# A nanobody against ribosomal protein bS20

The surface this nanobody covers is a mostly helical patch of bS20, a small ribosomal subunit protein from Bacillota. It mixes charged side chains with methionine, leucine and alanine.

Target sequence: MPNIKSAEKRMKTSAIQRLRNRSRRSALKTAVKKLEKAMGTGVDKAEELLAVTMKELDQAAAAGVIHKNTAARKKSRLMKKINALKQAAAE

Starting nanobody (VHH): EVQLVESGGGLVQAGGSLRLSCAASGSGFSPWQMGWYRQAPGKQRVVVASIFSTGTIGYSNSVKGRFTISRDNAKNTVYLQMNSLKPEDTAVYYCWLLTEEARFYWGQGTQVTVSS

This is the structural model for those sequences.
Amino acid sequence: MPNIKSAEKRMKTSAIQRLRNRSRRSALKTAVKKLEKAMGTGVDKAEELLAVTMKELDQAAAAGVIHKNTAARKKSRLMKKINALKQAAAE
Amino acid sequence: EVQLVESGGGLVQAGGSLRLSCAASGSGFSPWQMGWYRQAPGKQRVVVASIFSTGTIGYSNSVKGRFTISRDNAKNTVYLQMNSLKPEDTAVYYCWLLTEEARFYWGQGTQVTVSS
């Protein structure tokens, strides 16, 4: 039989990890929403919020909340979308 | 390939209303952001309003409370209801579409003229 203290520690550690993963998913969703709102009213604030969103994507990948390839693709697409808006505004 | 067609522009007296429409036609694209810029003579284009596929909406401060943006996803169409129009709103209004694939499309523009 496994040690009861070890099983209790594993249960607490799993619950903490699930809470941290939910918090990271929520933080990423919040960062994306703020970025979208900035993109809707102008490009200048969008670049600041892009950096925040990029960091949140990297942190989510490091925590295993999303795959690293998914994070890389989302970062690349966000960068391209913002660059497209900047080019359209300059024309 | 995507084409954007604006309609609904025209001449209106101050205090009046207009409703702009922009229909996106074509295939093989995933709409993400649609919106409206405007450009007055001799001035740079400025954002008026936009709406994302997520439902996020942005308005410039100069139109908040007077303009309402909406979209019909089944028709790939965005609308701009413009109320309480002012002479300062006179401009060419351009629809745009930014896809999930990061492709940007731009309409030909529709003239809005608000007389005092």

Numbering runs sequentially along each chain, without an antibody scheme. At the start, the binder's CDR1 and CDR2 loops meet the target's Glu36 to Gly40, while CDR3 lies against the target's Lys80 to Ala88. Every structure and binding effect here is computed, and none is measured. Each design mutates the current lead, initially the starting nanobody, and is compared with it.

## Design 1: positions 54 and 58

The CDR2 pair p.Thr54Ser and p.Gly58Ile is predicted to be unfavorable for binding. Ser54 keeps threonine's hydrogen bond to the target's Glu36, and Ile58 packs against the target's Lys37 and Gly40, which glycine hardly reached. However, the binder's Gln33 and Ser50 lose their hydrogen bonds to the target backbone, and its Phe52 leaves the target's Met39. The pair is dropped.

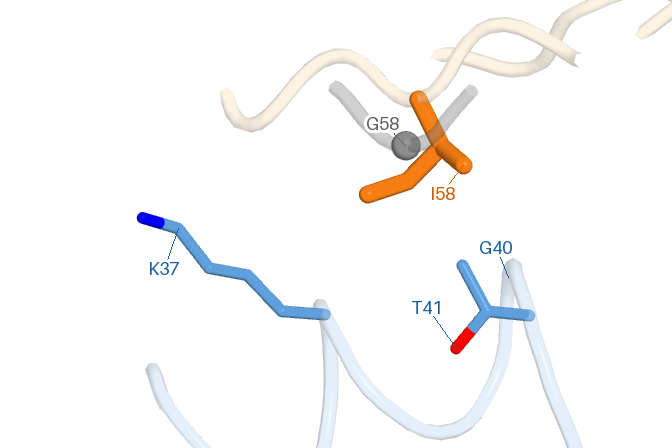
Close-up of p.Gly58Ile near the target's Lys37, Gly40 and Thr41, with the old side chain gray, the new one orange and target residues blue. Only one of the repeated predictions is pictured each time, with dashes for its possible hydrogen bonds; the text goes by what most predictions agree on, which may be fewer bonds.

## Design 2: position 54

The p.Thr54Ser variant should bind the target more tightly than the current lead, and it takes over that role. Serine gives up threonine's methyl group and its packing against the target's Glu36 but keeps the hydrogen bond, so the hydroxyl seems to be what matters. This also points to the bulky Ile58 as the liability in design 1.

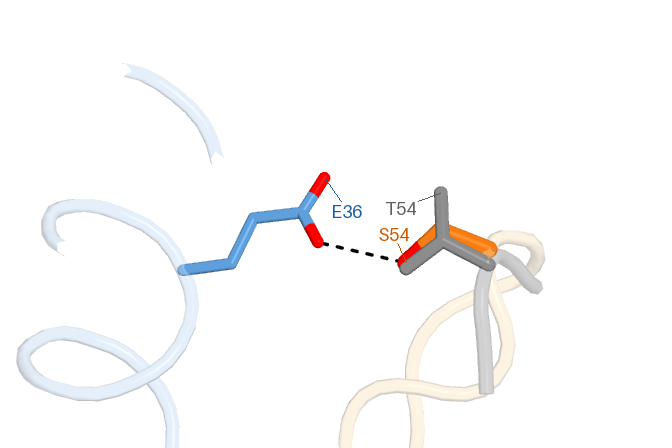
Close-up of p.Thr54Ser beside the target's Glu36.

## Design 3: positions 54, 98 and 104

With p.Ser54Asp, p.Leu98Tyr and p.Phe104Ser, the predicted hold on the target is far looser than the current lead's. No reliable bound arrangement emerges. Aspartate would face the like-charged target Glu36, while the CDR3 mutations alter residues that rested on the target's Lys81 and Ala88. Any of them could be responsible.

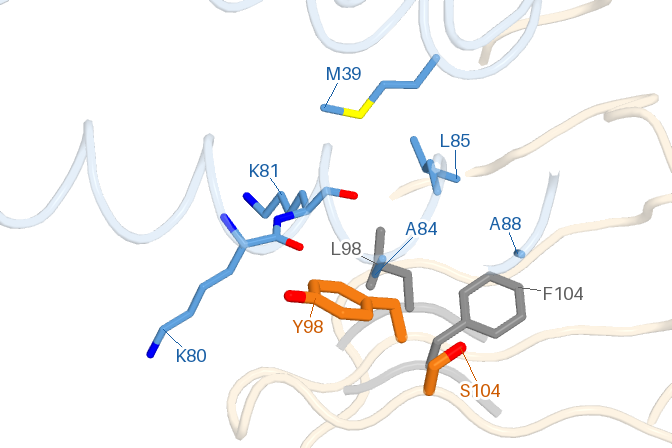
Close-up of p.Leu98Tyr and p.Phe104Ser among target residues including Lys81, Ala84, Leu85 and Ala88.

## Design 4: positions 32, 101 and 104

If p.Trp32Tyr, p.Glu101Asp and p.Phe104Lys are made, the binder is expected to bind better, and this becomes the current lead. In CDR1, Tyr32 keeps tryptophan's packing on the target's Glu36, Met39 and Lys81 and adds a hydrogen bond to Glu36. Lys104 trades contact with the target's Ala88 for a hydrogen bond to its Gln87 and a salt bridge to its Glu91. Position 101 has no steady contact before or after.

The binder's Tyr37 and Trp96 now touch the target's Ala88, and its Trp106 hydrogen-bonds to Glu91, though Gln33 and Ser50 lose their bonds to the target backbone. Credit belongs to the mutations as a set.

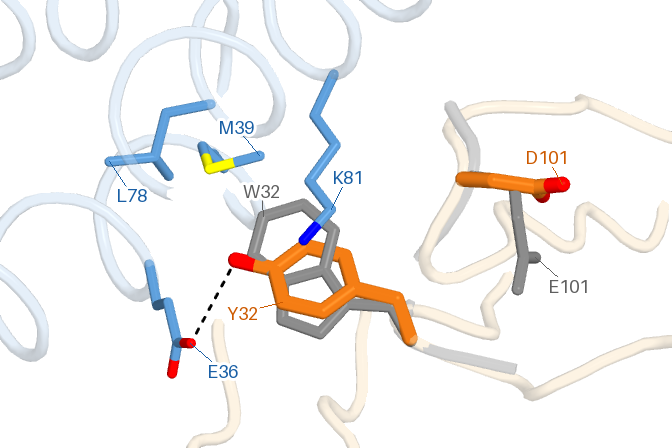
Close-up of p.Trp32Tyr and p.Glu101Asp with the target's Glu36, Met39, Leu78 and Lys81.

## Design 5: positions 58 and 98

Predicted binding after p.Gly58Asp and p.Leu98Arg is much weaker, and the complex cannot be modelled with confidence. Leu98 packed against the target's Lys81, where arginine would bring like charges together. Aspartate also adds charge and bulk where Gly58 skimmed the target's Gly40, so the cause is unresolved.

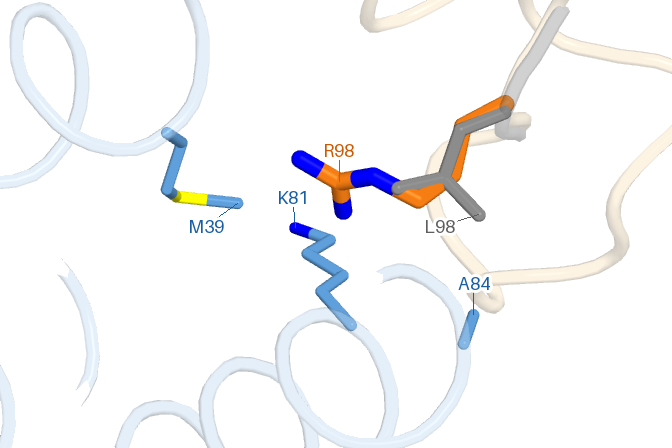
Close-up of p.Leu98Arg, laid onto the earlier design's pose, near the target's Met39, Lys81 and Ala84.

## Design 6: position 54

The p.Ser54Asn mutation is likely a setback for predicted binding. Asparagine still hydrogen-bonds to the target's Glu36, but the binder's neighboring Thr56 stops doing so. The larger amide may disturb how these residues share the carboxylate. Ser54 stays.

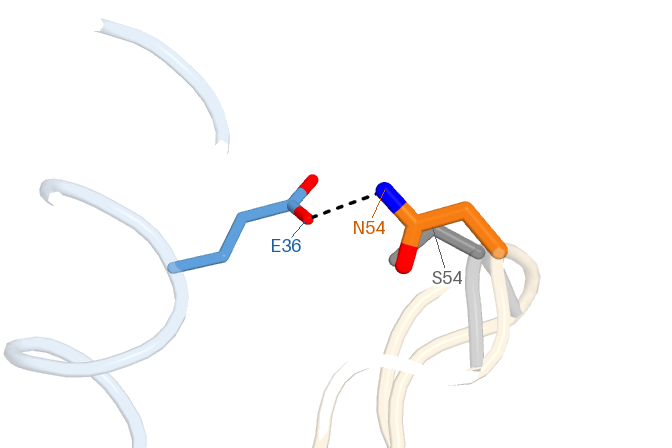
Close-up of p.Ser54Asn beside the target's Glu36.

## Design 7: positions 32, 54 and 59

Together, p.Tyr32Phe, p.Ser54Arg and p.Tyr59Phe are computed to be strongly unfavorable for binding. Phe32 packs as tyrosine did but has no hydroxyl for the target's Glu36, and Phe59 loses a faint contact with the target's Gly40 and Thr41. Arg54 replaces serine's hydrogen bond with a salt bridge to Glu36, which does not rescue the combination.

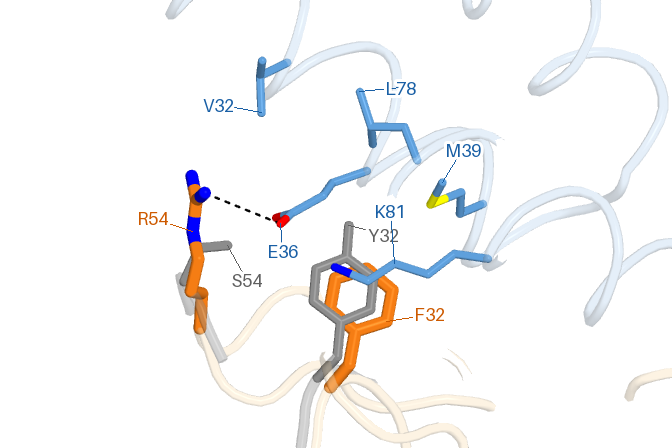
Close-up of p.Tyr32Phe and p.Ser54Arg with target residues including Glu36, Met39 and Lys81.

## Design 8: positions 32, 96 and 104

The variant with p.Tyr32Leu, p.Trp96Ile and p.Lys104Tyr should bind far less tightly than the current lead. It has no dependable modelled pose. The mutations remove the hydroxyl serving the target's Glu36, the ring lying on its Leu85 and Ala88, and the charge paired with its Glu91. These losses cannot be separated.

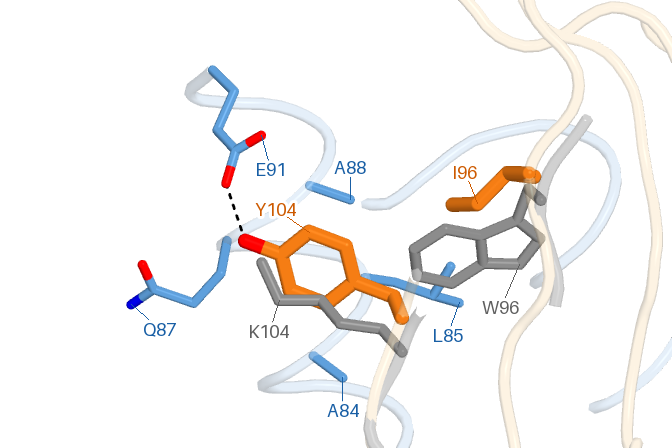
Close-up of p.Lys104Tyr and p.Trp96Ile near the target's Ala84, Leu85, Gln87, Ala88 and Glu91.

## Design 9: positions 32, 50 and 98

Judged against the current lead, p.Tyr32Gly, p.Ser50Gly and p.Leu98Met give a much looser predicted hold. The binder's placement is uncertain. The glycines remove side chains that covered the target's Glu36, Met39 and Gly40, plausibly leaving gaps, so the result says little about methionine beside the target's Lys81.

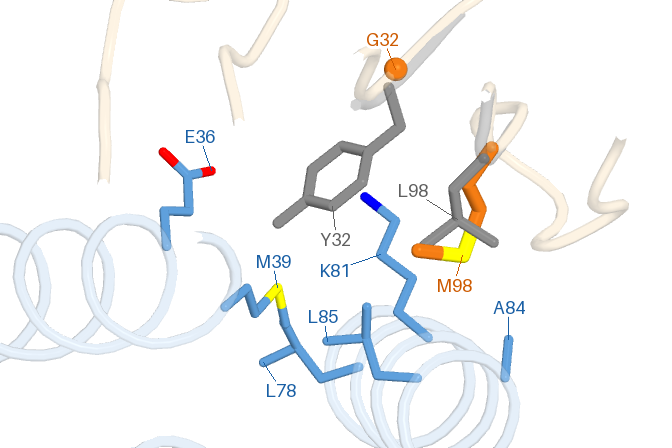
Close-up of p.Tyr32Gly and p.Leu98Met with target residues including Glu36, Met39 and Lys81.

## Design 10: position 57

If p.Ile57Val is made, the binder is predicted to bind about equally well. Ile57 hydrogen-bonds to the target's Lys37 through its own backbone, whereas Val57 only grazes that residue. Neither the bond nor the extra carbon appears decisive. The current lead keeps isoleucine.

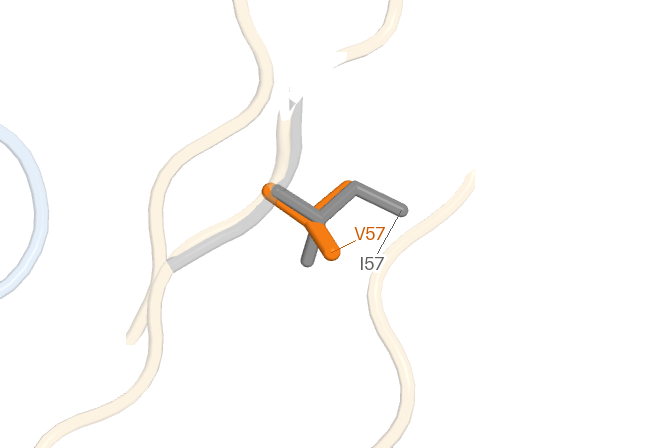
Close-up of p.Ile57Val, with no target residue near enough to be drawn.

## Design 11: positions 98 and 99

Binding after p.Leu98Val and p.Thr99Asp is expected to be much weaker. The shorter valine scarcely reaches the target's Lys81, against which leucine packed, and Asp99 stays as marginal there as threonine was. The binder's Lys104 also loses its salt bridge to the target's Glu91. Adding a negative charge near a lysine evidently does not guarantee a pairing.

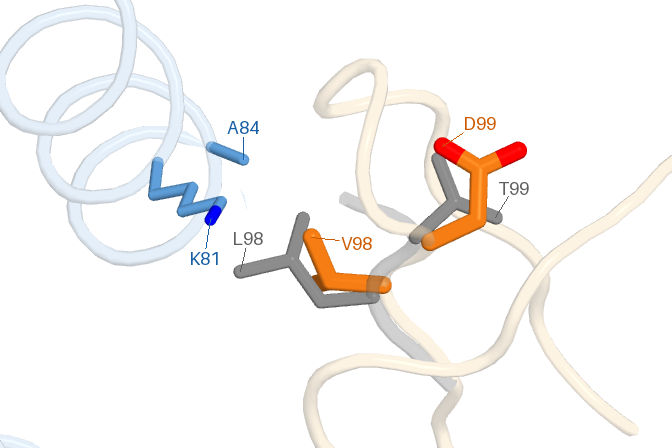
Close-up of p.Leu98Val and p.Thr99Asp near the target's Lys81 and Ala84.

## Design 12: positions 33, 50 and 59

Combining p.Gln33Lys, p.Ser50Asn and p.Tyr59Trp is likely a major setback, with no trustworthy complex predicted. Ser50 rested on the target's Gly40, and Gln33 and Tyr59 brushed it. Glycine lets a partner approach its backbone closely, so larger side chains here may crowd the surface.

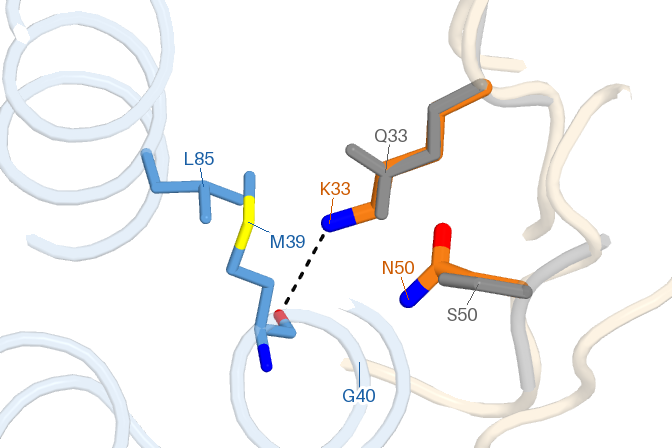
Close-up of p.Gln33Lys and p.Ser50Asn near the target's Met39, Gly40 and Leu85.

## Design 13: positions 32, 59 and 102

The set p.Tyr32His, p.Tyr59Trp and p.Ala102Ile is predicted to be highly unfavorable for binding. The model settles on no convincing pose. Histidine may fall short of the target's Glu36, while tryptophan adds bulk near the target's Thr41 and isoleucine adds it where Ala102 met the target's Lys80 and Lys81. No mutation can be singled out.

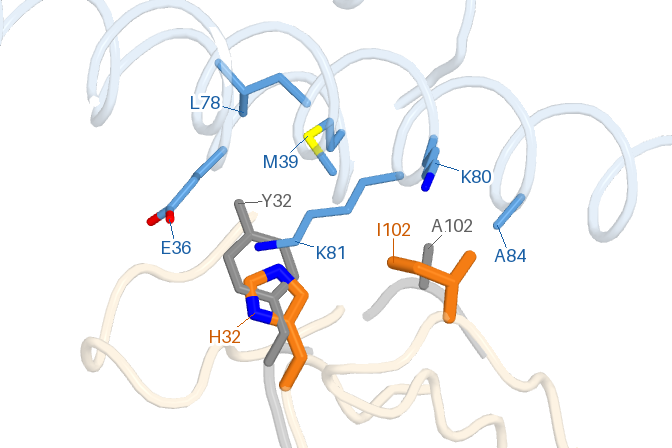
Close-up of p.Tyr32His and p.Ala102Ile with target residues including Glu36, Met39, Lys80 and Lys81.

## Design 14: position 56

The p.Thr56Phe variant should bind much less tightly than the current lead. Thr56 hydrogen-bonds to the target's Glu36 and packs against both it and Lys37. Phenylalanine lies on the target's Lys33 and Glu36 but cannot make that bond. This lone mutation suggests that the site needs a compact hydrogen-bond donor.

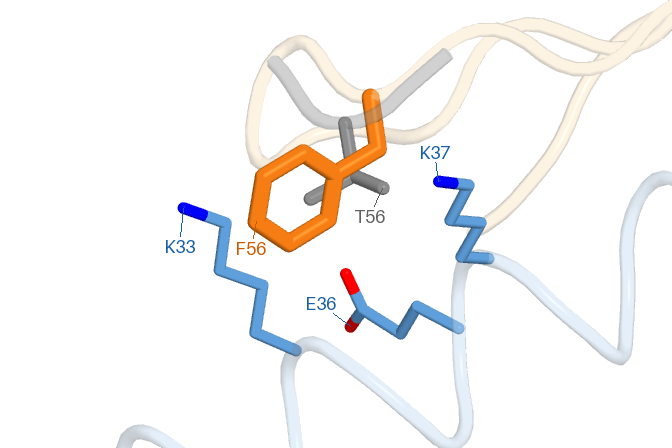
Close-up of p.Thr56Phe beside the target's Lys33, Glu36 and Lys37.

## Design 15: positions 56 and 104

With p.Thr56Tyr and p.Lys104Ala, the computed hold is far looser than the current lead's. Tyr56 packs on the target's Glu36 and Lys37 without the hydrogen bond, presumably because its hydroxyl sits too far out. Ala104 gives up the target's Gln87 and Glu91, and the binder's Trp106 loses its bond to Glu91 as well.

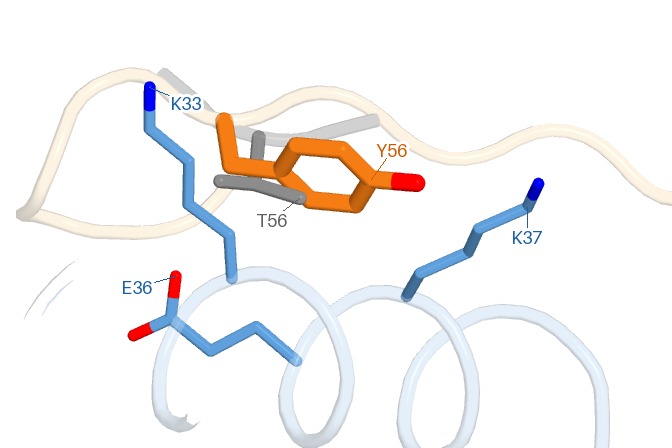
Close-up of p.Thr56Tyr beside the target's Lys33, Glu36 and Lys37.

## Design 16: position 104

If p.Lys104Phe is made, the binder is expected to bind worse. The restored phenylalanine packs on the target's Leu85 and Ala88 but forfeits lysine's bonds to Gln87 and Glu91, and some packing elsewhere is lost. This reversal isolates part of design 4 and supports keeping Lys104, probably for its polar pairing.

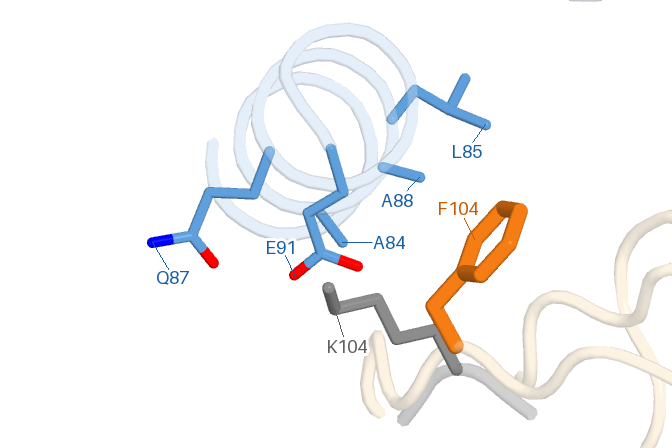
Close-up of p.Lys104Phe near the target's Ala84, Leu85, Gln87, Ala88 and Glu91.

## Design 17: positions 58 and 102

Predicted binding after p.Gly58Ala and p.Ala102Gly is stronger, making this the current lead. Ala58 packs against the target's Lys37 and Gly40, perhaps filling space without the crowding suspected for isoleucine. Gly102 largely withdraws from the target's Lys80 and Lys81. The binder's Lys104 gains contact with the target's Ala84 but loses its hydrogen bond to Gln87. Either mutation, or both, could supply the gain.

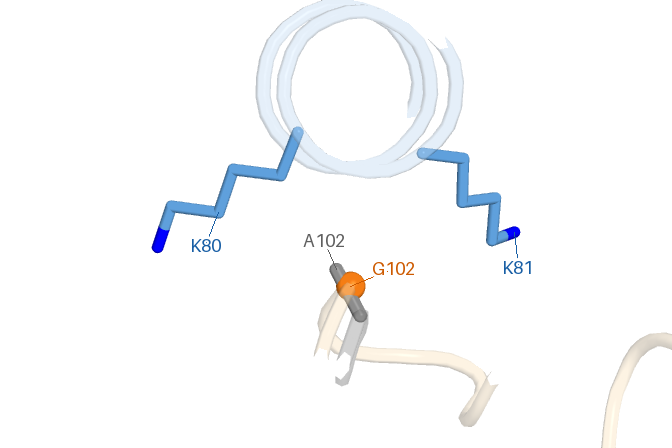
Close-up of p.Ala102Gly near the target's Lys80 and Lys81.

## Design 18: positions 57, 58 and 104

The trio p.Ile57Thr, p.Ala58Ser and p.Lys104Arg is likely a setback for computed binding. Thr57 keeps the backbone bond to the target's Lys37, and Ser58 swaps packing on Lys37 for a hydrogen bond to its backbone. Arg104 retains the salt bridge to the target's Glu91 and adds a hydrogen bond to its Gln87. These contacts do not explain the decline.

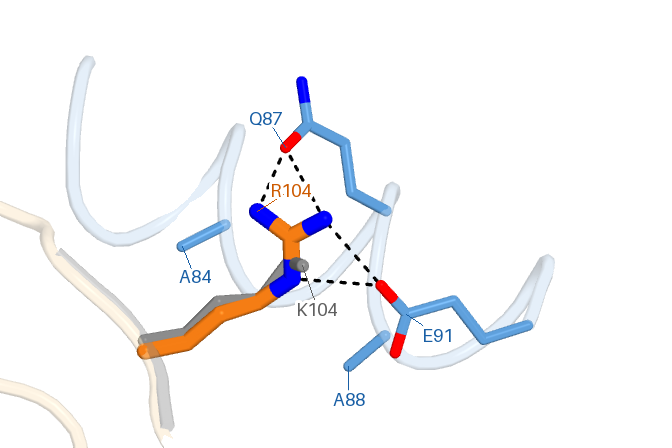
Close-up of p.Lys104Arg near the target's Ala84, Gln87, Ala88 and Glu91.

## Design 19: positions 56, 96 and 98

Together, p.Thr56Asn, p.Trp96Val and p.Leu98Asp are predicted to be very unfavorable for binding. No credible docked structure results. The mutations replace the hydroxyl bonded to the target's Glu36 and strip nonpolar packing from its Lys81, Leu85 and Ala88, and any of these may contribute.

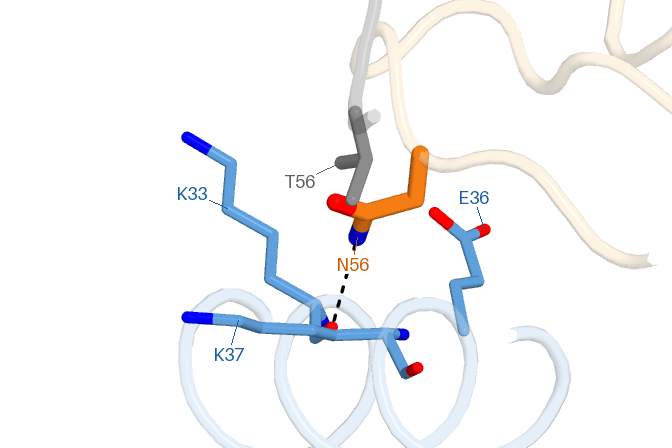
Close-up of p.Thr56Asn beside the target's Lys33, Glu36 and Lys37.

## The final design and what bS20 asks of a binder

Design 17 is the best overall, with a confidently modelled interface and far better predicted binding than the start. It carries p.Trp32Tyr, p.Thr54Ser, p.Gly58Ala, p.Glu101Asp, p.Ala102Gly and p.Phe104Lys.

Final sequence: EVQLVESGGGLVQAGGSLRLSCAASGSGFSPYQMGWYRQAPGKQRVVVASIFSSGTIAYSNSVKGRFTISRDNAKNTVYLQMNSLKPEDTAVYYCWLLTEDGRKYWGQGTQVTVSS

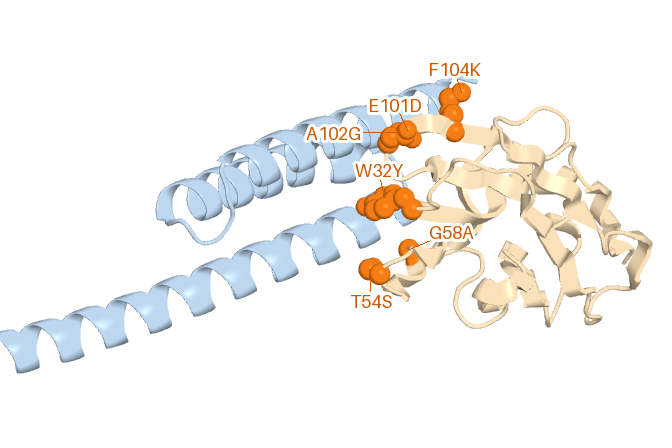
The whole final complex, with the target pale blue, the binder pale orange and side chains that differ from the start as orange spheres.

The predictions favor surrounding the target's Glu36 with hydroxyls, from the binder's Tyr32, Ser54 and Thr56. Single mutations support serine over threonine or asparagine at 54, and threonine over phenylalanine at 56. Against the target's Lys37 to Gly40, they favor close packing by the binder's small Ser50 and Ala58 alongside its Phe52.

On the other helix, the favored design sets Leu98 and the acidic Glu100 against the target's Lys81, Trp96 over its Leu85 and Ala88, and Lys104 and Trp106 at its Glu91. Of these, only Lys104 is tested alone.

The predictions argue against large rings at binder position 56, a bulky residue at 58 and loss of the positive charge at 104. Every design that replaces Trp96 or Leu98, or changes Tyr32, fares far worse, though always with other mutations present, so keeping these residues is the cautious choice.